# Tuning a minibinder against phosphopantetheine adenylyltransferase

The target was phosphopantetheine adenylyltransferase from Eubacteriales, an enzyme of coenzyme A biosynthesis. The site was an exposed β-strand with helices on either side, and the starting design was a 63-residue minibinder.

Target sequence: MKTAIYPGSFDPVTLGHINIIKRAAVAFDKVIVCVMVNSEKNGGLFTPEERIDLMRKSIQVSNVEFDVNYGLVAEYAKAKGARVLVKGLRAVSDFEQEVQMAMINSKINPDLDTVFFPSSEKYTYLSSSVAKELARYHANLDEFLPREIIDDVKNKLEIRSDECDGRQR

Starting binder: MRKIRVAVELEDGQLALVDPDGNVVEIIGDPVPKDENGYVDPSKVDPKIVEEAREKYERIIRR

Predicted structure:
């Protein structure tokens, strides 16, 4: 049984992420989509639990599960018995940096392989940050976010813009 | 570099996992013979499949 971990912020999940999740779900026996909580502060738009809820609304695939991790992904993968780490490659991705991180994860967990899935051309420039920025400018989000979560994102940005934190929107 | 793979989609719908040196490590979809290091034995698979995987990998890393 080959279990893969797809780590990310997923804040929120995008159509680019879902494309990769679905391709990984065909390739592996189980995929755990894992929200990685690496922010030192309240720097995300959604809480980890909210991010998982949005993914559950958008992704209905029988061998895909969702989780949250607060530590190193390589140790999480070991605890789950997962041998594969899935990462996306976008046009703006720094492949050399991603390779370096994969090597570090492999030193921590020698049984962990990293598999990069290149983004499709449609999603090669898409990230959660791009989607949030487009939402702030009231752009049509149908090409970037799952339909099921667009209103949630718009509503959250309205509420979040009223809060005072260490980050500008 | 055997711990790092790039997923390459083949014309027949299979997925090849290719390491950064261009070696095909795995083909997902059909079982293929592997050596004791887990690499696909290129002498035991259709050479067109291996060639396709390497060509597509090179396009991915070069753009």
């Amino acid at each position: 049984m080959k279990t893969a971990i797809y780590p990310g912020s997923f804040d929120p999940v995008t159509l680019g992420h879902i494309n990769i999740i679905k391709r990984a779900a065909v390739a592996f026996d189980k995929v755990i989509v894992c929200v990685m909580v690496n922010s030192e502060k309240n720097g995300g738009l959604f809480t980890p639990e909210e991010r998982i809820d949005l993914m559950r609304k958008s992704i209905q695939v029988s061998n895909v599960e969702f989780d949250v991790n607060y530590g190193l992904v390589a140790e999480y993968a070991k605890a789950k018995g997962a041998r594969v780490l899935v990462k996306g490659l976008r046009a703006v991705s720094d492949f050399e940096q991603e390779v370096q991180m994969a090597m570090i994860n492999s030193k921590i967990n020698p049984d962990l392989d990293t598999v990069f899935f290149p983004s499709s051309e449609k999603y090669t420039y898409l990230s959660s940050s791009v989607a949030k920025e487009l939402a702030r400018y009231h752009a049509n989000l149908d090409e970037f976010l799952p339909r099921e979560i667009i209103d949630d994102v718009k509503n959250k940005l309205e509420i979040r813009s009223d809060e005072c934190d260490g980050r500008q929107r | 570099m055997r711990k790092i793979r790039v997923a390459v989609e083949l014309e027949d719908g299979q997925l090849a996992l290719v390491d950064p040196d261009g070696n095909v490590v795995e083909i997902i979809g059909d079982p293929v013979p592997k050596d004791e290091n887990g690499y696909v034995d290129p002498s035991k698979v259709d050479p067109k499949i291996v060639e396709e995987a390497r060509e597509k990998y090179e396009r991915i890393i070069r753009r």

The binder's first strand paired with the target strand through backbone hydrogen bonds to target T114 and F116. Nearby lay hydrophobic target residues such as F95, V99 and F117, and the charged K2, R23 and D113. All structures and effects here came from computational prediction, so real binding may differ.

Each variant was made from the best design so far, called the parent, and compared with it. Residues belong to the binder unless labelled as the target's.

## V6→I + E9→Q + E51→R + R62→K

V6 lay against target F95 and P118, and E9 formed a salt bridge with target R23. E51 and R62 had no lasting contact. Predicted affinity was lower, and the starting design remained the parent. No reliable binding mode emerged. Removing the charge opposite target R23 was one possible cause, but the four mutations could not be separated.

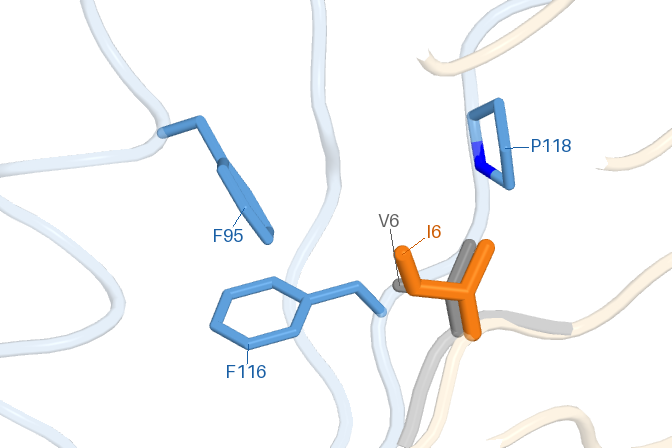
V6→I near target F95, F116 and P118, with the old side chain gray, the new one orange and target residues blue. Throughout, dashed lines are the polar contacts of just the one model drawn; the description keeps to bonds found in a majority of the models.

## A16→V + G29→N

Neither A16, in the second strand, nor G29, in a loop, touched the target consistently. The predicted effect was positive, and this variant became the parent. N29 grazed target V26, V16 stayed clear of the interface, and E9 lost its salt bridge. These contacts did not explain the gain, though valine's preference for strands may have steadied the binder.

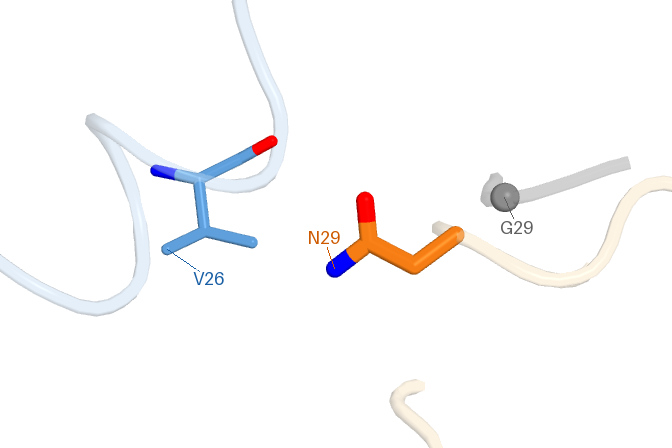
G29→N beside target V26.

## E26→R + Y57→L + I60→L + R63→E

E26 formed a salt bridge with target K2, and I60 rested on target P118. Y57 brushed target F95, while R63 brushed target V92 and S93. The set was predicted to destabilize the complex severely and was dropped. The binder had no dependable placement. Arginine facing a lysine could replace attraction with repulsion, although the other mutations may have contributed.

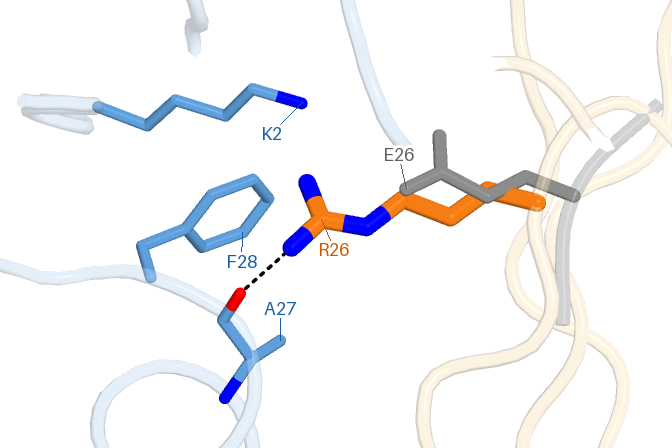
E26→R with target K2, A27 and F28.

## A7→F + I60→V

A7 hydrogen-bonded to the backbone of target F116 and touched target F117; I60 met target P118. The modelled interaction got weaker, so the parent stood. F7 kept those contacts and added target A27, F28 and V115, and V60 still reached target P118. However, I4 lost its packing on target A102, and R5 on target V115. The large ring may have nudged the paired strand out of its best fit.

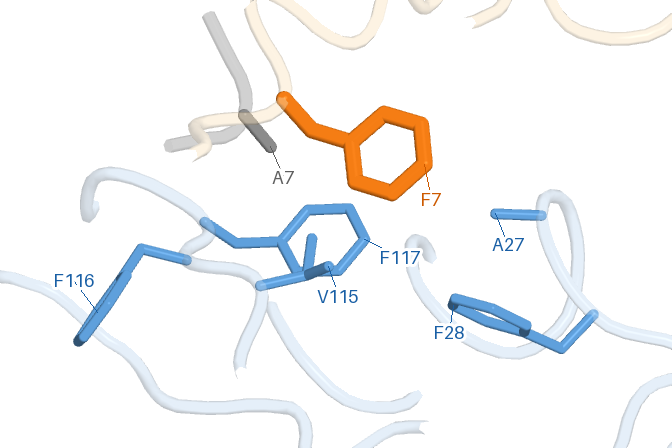
A7→F among target A27, F28, V115, F116 and F117.

## K3→S + R5→I + N29→D

K3 and R5 both formed salt bridges with target D113 and backbone bonds with the target strand. K3 also bonded to the backbone of target P110, and N29 skimmed target V26. Predicted affinity was much lower, and the variant was discarded. With no clear bound arrangement to inspect, one plausible reason was the loss of both positive partners for target D113.

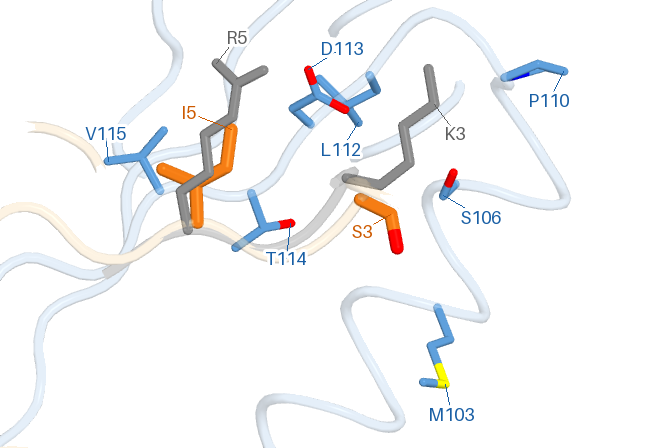
R5→I and K3→S near target S106, P110, D113, T114 and V115.

## R5→L

Besides its salt bridge with target D113, R5 packed against target V115 and made backbone bonds to target T114 and F116. Predicted affinity was essentially unchanged, and the parent was kept. Leucine preserved the packing and backbone bonds, while both this position and K3 lost their salt bridges. Those ion pairs therefore seemed dispensable, which weakened the charge explanation for the previous variant.

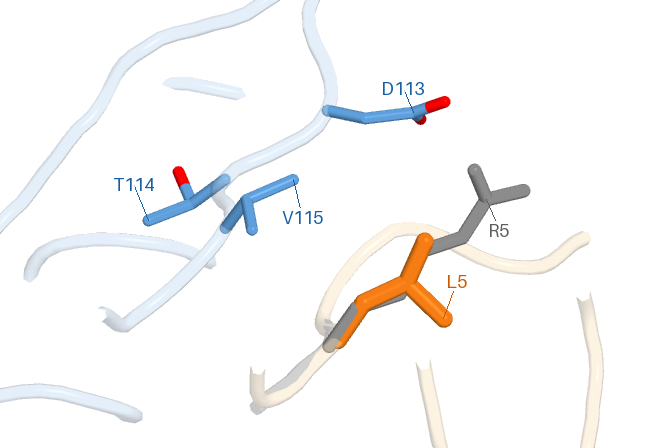
R5→L opposite target D113, T114 and V115.

## V6→I

In the parent, V6 touched target F95, F116 and P118. The predicted effect was neutral, and the mutation was not retained. Isoleucine met the same residues, while I61 lost contact with target F95. Either β-branched side chain appeared to fit, suggesting that the first variant had suffered from its other mutations.

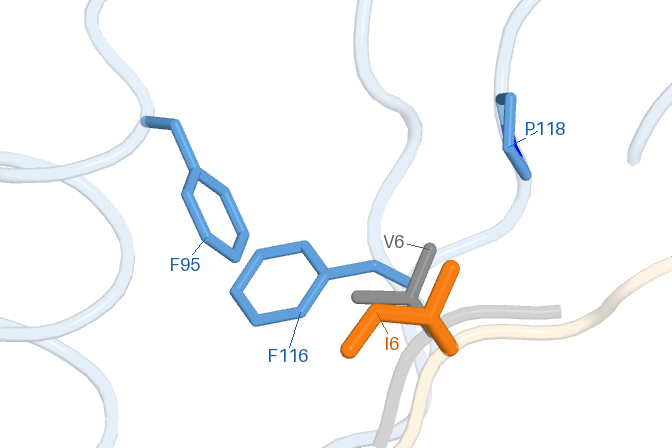
V6→I against target F95, F116 and P118.

## R63→K

The terminal R63 made only glancing contact with target V92 and S93. The modelled interaction stayed about as strong, leaving the parent in place. Lysine gained a hydrogen bond to the backbone of target S93, but such a bond from a mobile chain end was probably worth little.

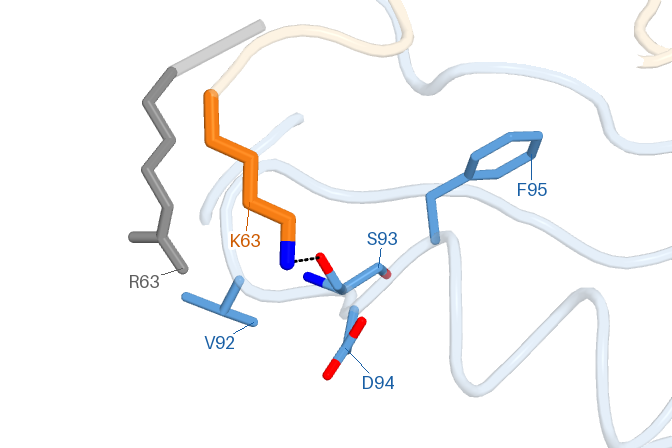
R63→K near target V92, S93, D94 and F95.

## E9→S

E9, in the first strand, only just reached target R23 in this parent. The predicted effect was strongly negative, so glutamate stayed. The serine variant found no convincing position on the target. That faint contact hardly explained so large a loss, but charge acts at a distance, and a carboxylate near target R23 may have helped orient the binder.

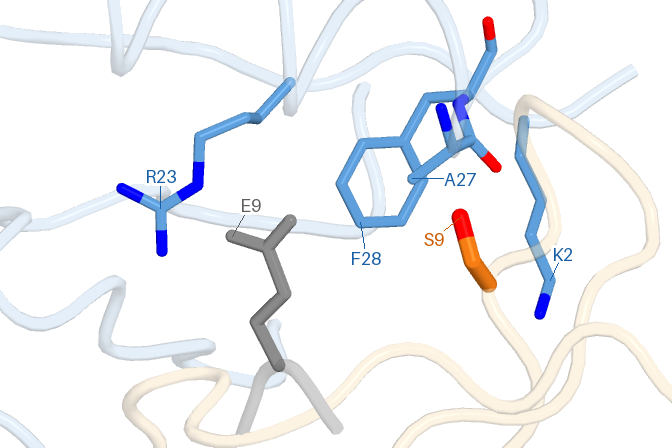
E9→S, overlaid on the parent's pose, with target K2, R23, A27 and F28.

## L17→V + R63→Q

L17 reached from the second strand to target V115, and R63 lightly touched target V92 and S93. The modelled interaction got far weaker, and neither mutation was kept. The bound geometry was uncertain. Valine may have been too short to cover target V115, though the loss of the terminal charge could also have mattered.

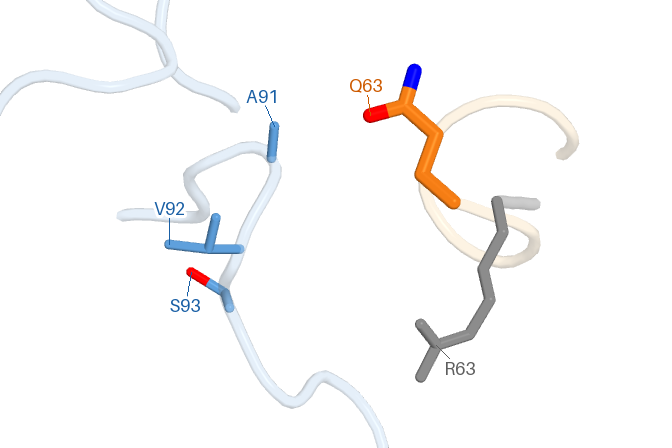
R63→Q near target A91, V92 and S93.

## R5→L + V6→I + E11→D + P20→L

R5 contacted target D113 through V115 and bonded to target F116, while V6 met target F95, F116 and P118. The loop residues E11 and P20 had no persistent contact. This combination was predicted to stabilize the complex and became the parent.

L20 now brushed target F95 and V99, and D11 remained off the interface. L5 kept the strand pairing, I6 no longer packed on target F116, and the salt bridges to target D113 disappeared. Since R5→L and V6→I had each been neutral alone, the gain probably came from the loop mutations or the combination. Leucine's reach toward a hydrophobic helix made P20→L a reasonable candidate.

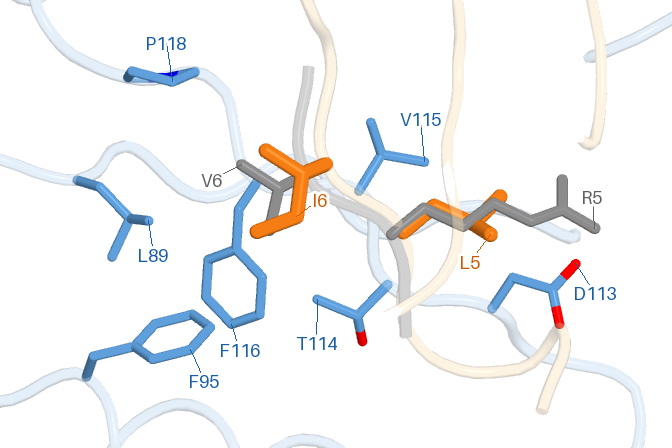
R5→L and V6→I with target F95, D113, V115, F116 and P118.

## K3→R + A7→K + E26→K

K3 touched target S106 and bonded to the backbones of target P110 and T114. A7 sat against target F116 and F117, and E26 paired with target K2. Predicted affinity was sharply lower, and the parent was unchanged. No trustworthy complex was obtained. Likely liabilities included a charge in the hydrophobic space at position 7 and a lysine facing target K2.

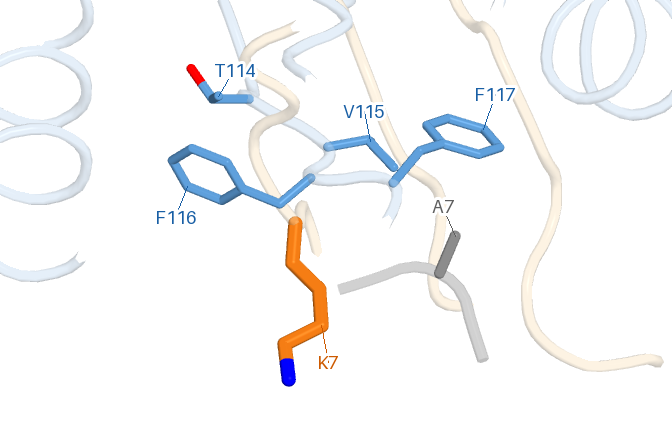
A7→K, overlaid on the parent's pose, beside target T114, V115, F116 and F117.

## I28→L

The loop residue I28 rested against target A27. The predicted effect was negative, and isoleucine was retained. Leucine touched the same residue, so the contacts offered no explanation. Its different branching may have suited the loop or the helix surface less well.

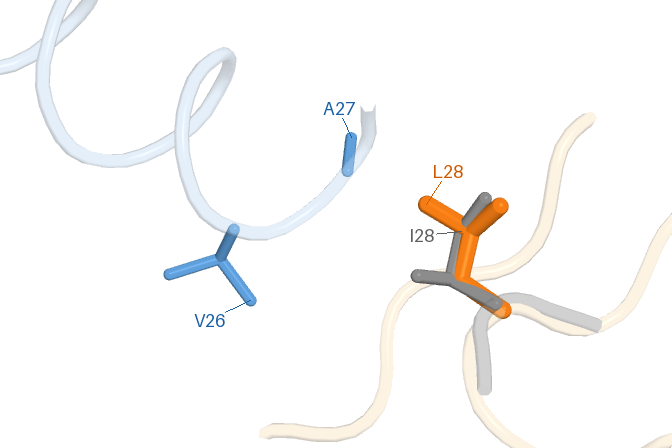
I28→L next to target V26 and A27.

## E26→Y + N29→Q

E26 supplied the salt bridge to target K2, while N29 lay at the fringe of target V26. The pair was predicted to destabilize the complex greatly and was set aside. Its placement was unresolved. Tyrosine carried no positive charge, so simply losing the carboxylate may have been costly, although N29→Q could have shared the blame.

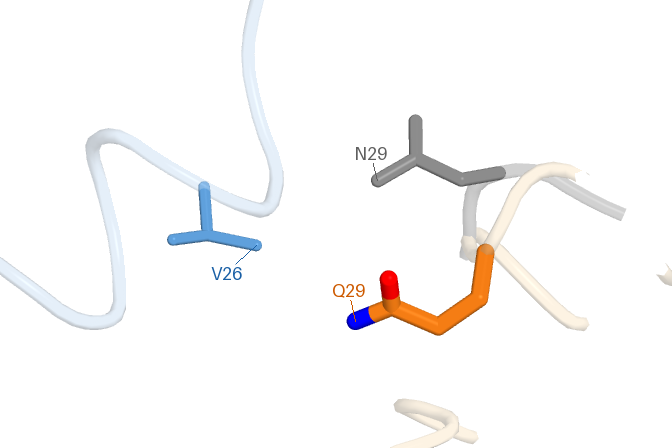
N29→Q, overlaid on the parent's pose, near target V26.

## R2→N + N29→I + I60→F

R2 lay close to the like charge of target K2, N29 grazed target V26, and I60 packed against target P118. The modelled interaction got much weaker, and the parent remained. Yet N2 touched target S106 and P110, bonding to the latter's backbone, and F60 added target L89. I29 still only skimmed target V26. These contacts did not account for the loss: a busier interface was no guarantee of higher predicted affinity.

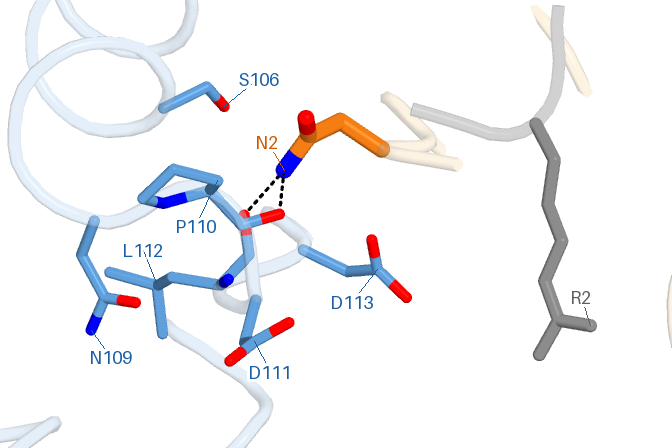
R2→N, with the parent overlaid on the variant's pose, near target S106, N109, P110 and D113.

## I4→E + I6→P + L15→I

I4 nestled against target A102, M103 and F116, I6 against target F95 and P118, and L15 against target F117. The predicted effect was heavily negative, and the variant was abandoned. No credible binding mode remained. Glutamate would put a charge on a hydrophobic patch, and proline, lacking a backbone NH, could disrupt the strand. Either might have sufficed.

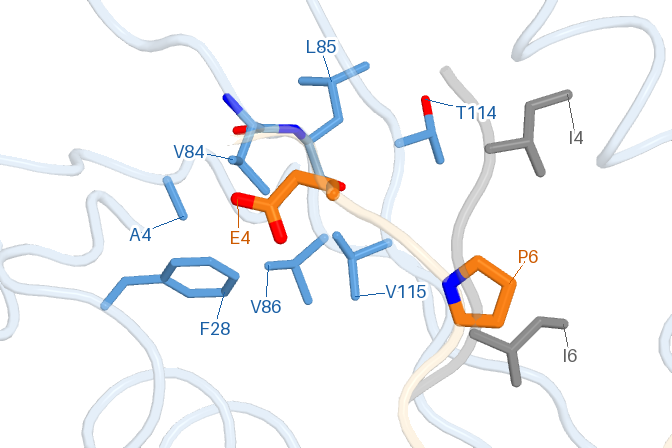
I4→E and I6→P, overlaid on the parent's pose, with target F28, V84, L85, V86, T114 and V115.

## L5→H

L5 made backbone bonds to target T114 and F116 and leaned on target V115. Predicted affinity was higher, making this the new parent. Histidine kept those contacts and added packing against target D113. K3 regained its salt bridge to that aspartate, M1 met target M103, and L17 packed on target V115 again. A compact polar ring may have suited this boundary between charged and hydrophobic surface better than leucine or the long, flexible arginine.

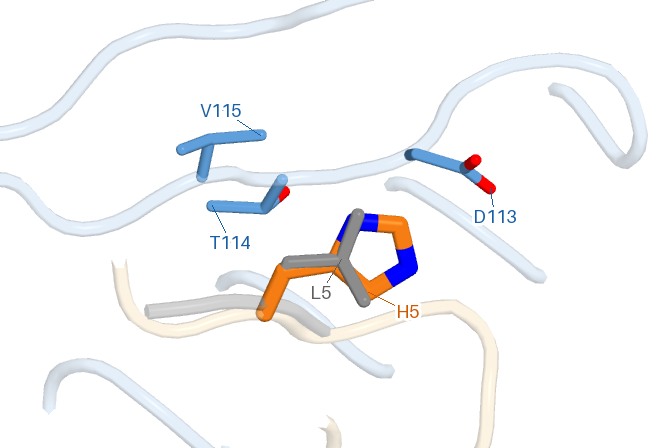
L5→H opposite target D113, T114 and V115.

## K3→F + I6→L + L20→N + E26→Q

K3 engaged target S106, P110, D113 and T114, and I6 touched target F95 and P118. L20 packed against target V99, and E26 paired with target K2. The modelled interaction got drastically weaker, so the parent was retained. The binder could not be placed reliably. Two charged partners and a hydrophobic side chain had been removed together, leaving no single identifiable cause.

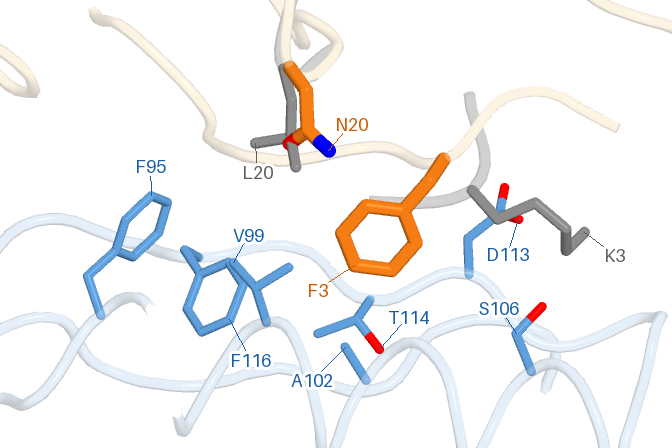
K3→F and L20→N, overlaid on the parent's pose, with target F95, V99, S106, D113 and T114.

## L15→F + P42→V + V45→A

L15, in the second strand, touched target F117, while the loop residues P42 and V45 made no regular contact. These mutations were predicted to stabilize the complex and were carried forward. F15 kept target F117 and extended to target R23, V26 and A27. E9 recovered its salt bridge and I4 reached target V99, although I6 lost target F95. V42 and A45 stayed off the interface. The ring spanning strand and helix was the likeliest source of the gain, though it was never tested alone.

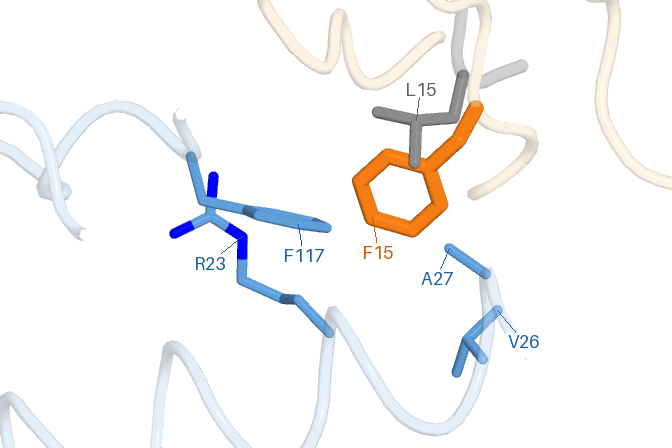
L15→F among target R23, V26, A27 and F117.

## The final design

That last variant was the best overall, with a confidently modelled interface and much higher predicted affinity than the start. Its net mutations were R5→H + V6→I + E11→D + L15→F + A16→V + P20→L + G29→N + P42→V + V45→A.

Final binder: MRKIHIAVELDDGQFVLVDLDGNVVEIINDPVPKDENGYVDVSKADPKIVEEAREKYERIIRR

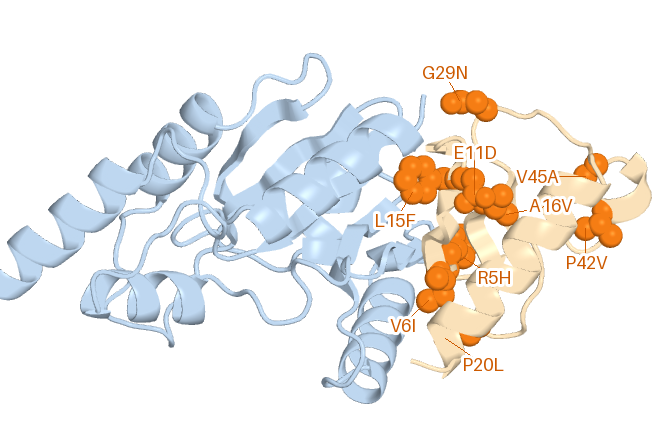
The final complex, with the target pale blue, the binder pale orange and side chains differing from the start shown as orange spheres.

## What this target wants from a binder

The predictions favored an intact strand at binder positions 3 to 7, paired with target T114 and F116. Along it, the preferred designs had lysine at 3 and histidine at 5 near target D113, a hydrophobic residue at 4 against target V99 and A102, valine or isoleucine at 6 against target P118, and a small alanine at 7.

Around that strand, they favored hydrophobic cover: phenylalanine at 15 between target F117 and the neighboring helix, leucine at 17 on target V115, leucine at 20 on target F95 and V99, and isoleucines at 28 and 60 on target A27 and P118. Glutamates at 9 and 26 complemented target R23 and K2. Position 9 was tested alone, whereas every replacement at 26 accompanied other mutations.

The predictions argued against serine at 9 and leucine at 28. Less directly, they disfavored losing the acid at 26, replacing lysine at 3, shortening 17, enlarging 7, or putting proline or a buried charge in the paired strand. Added contacts alone were a poor guide to predicted affinity.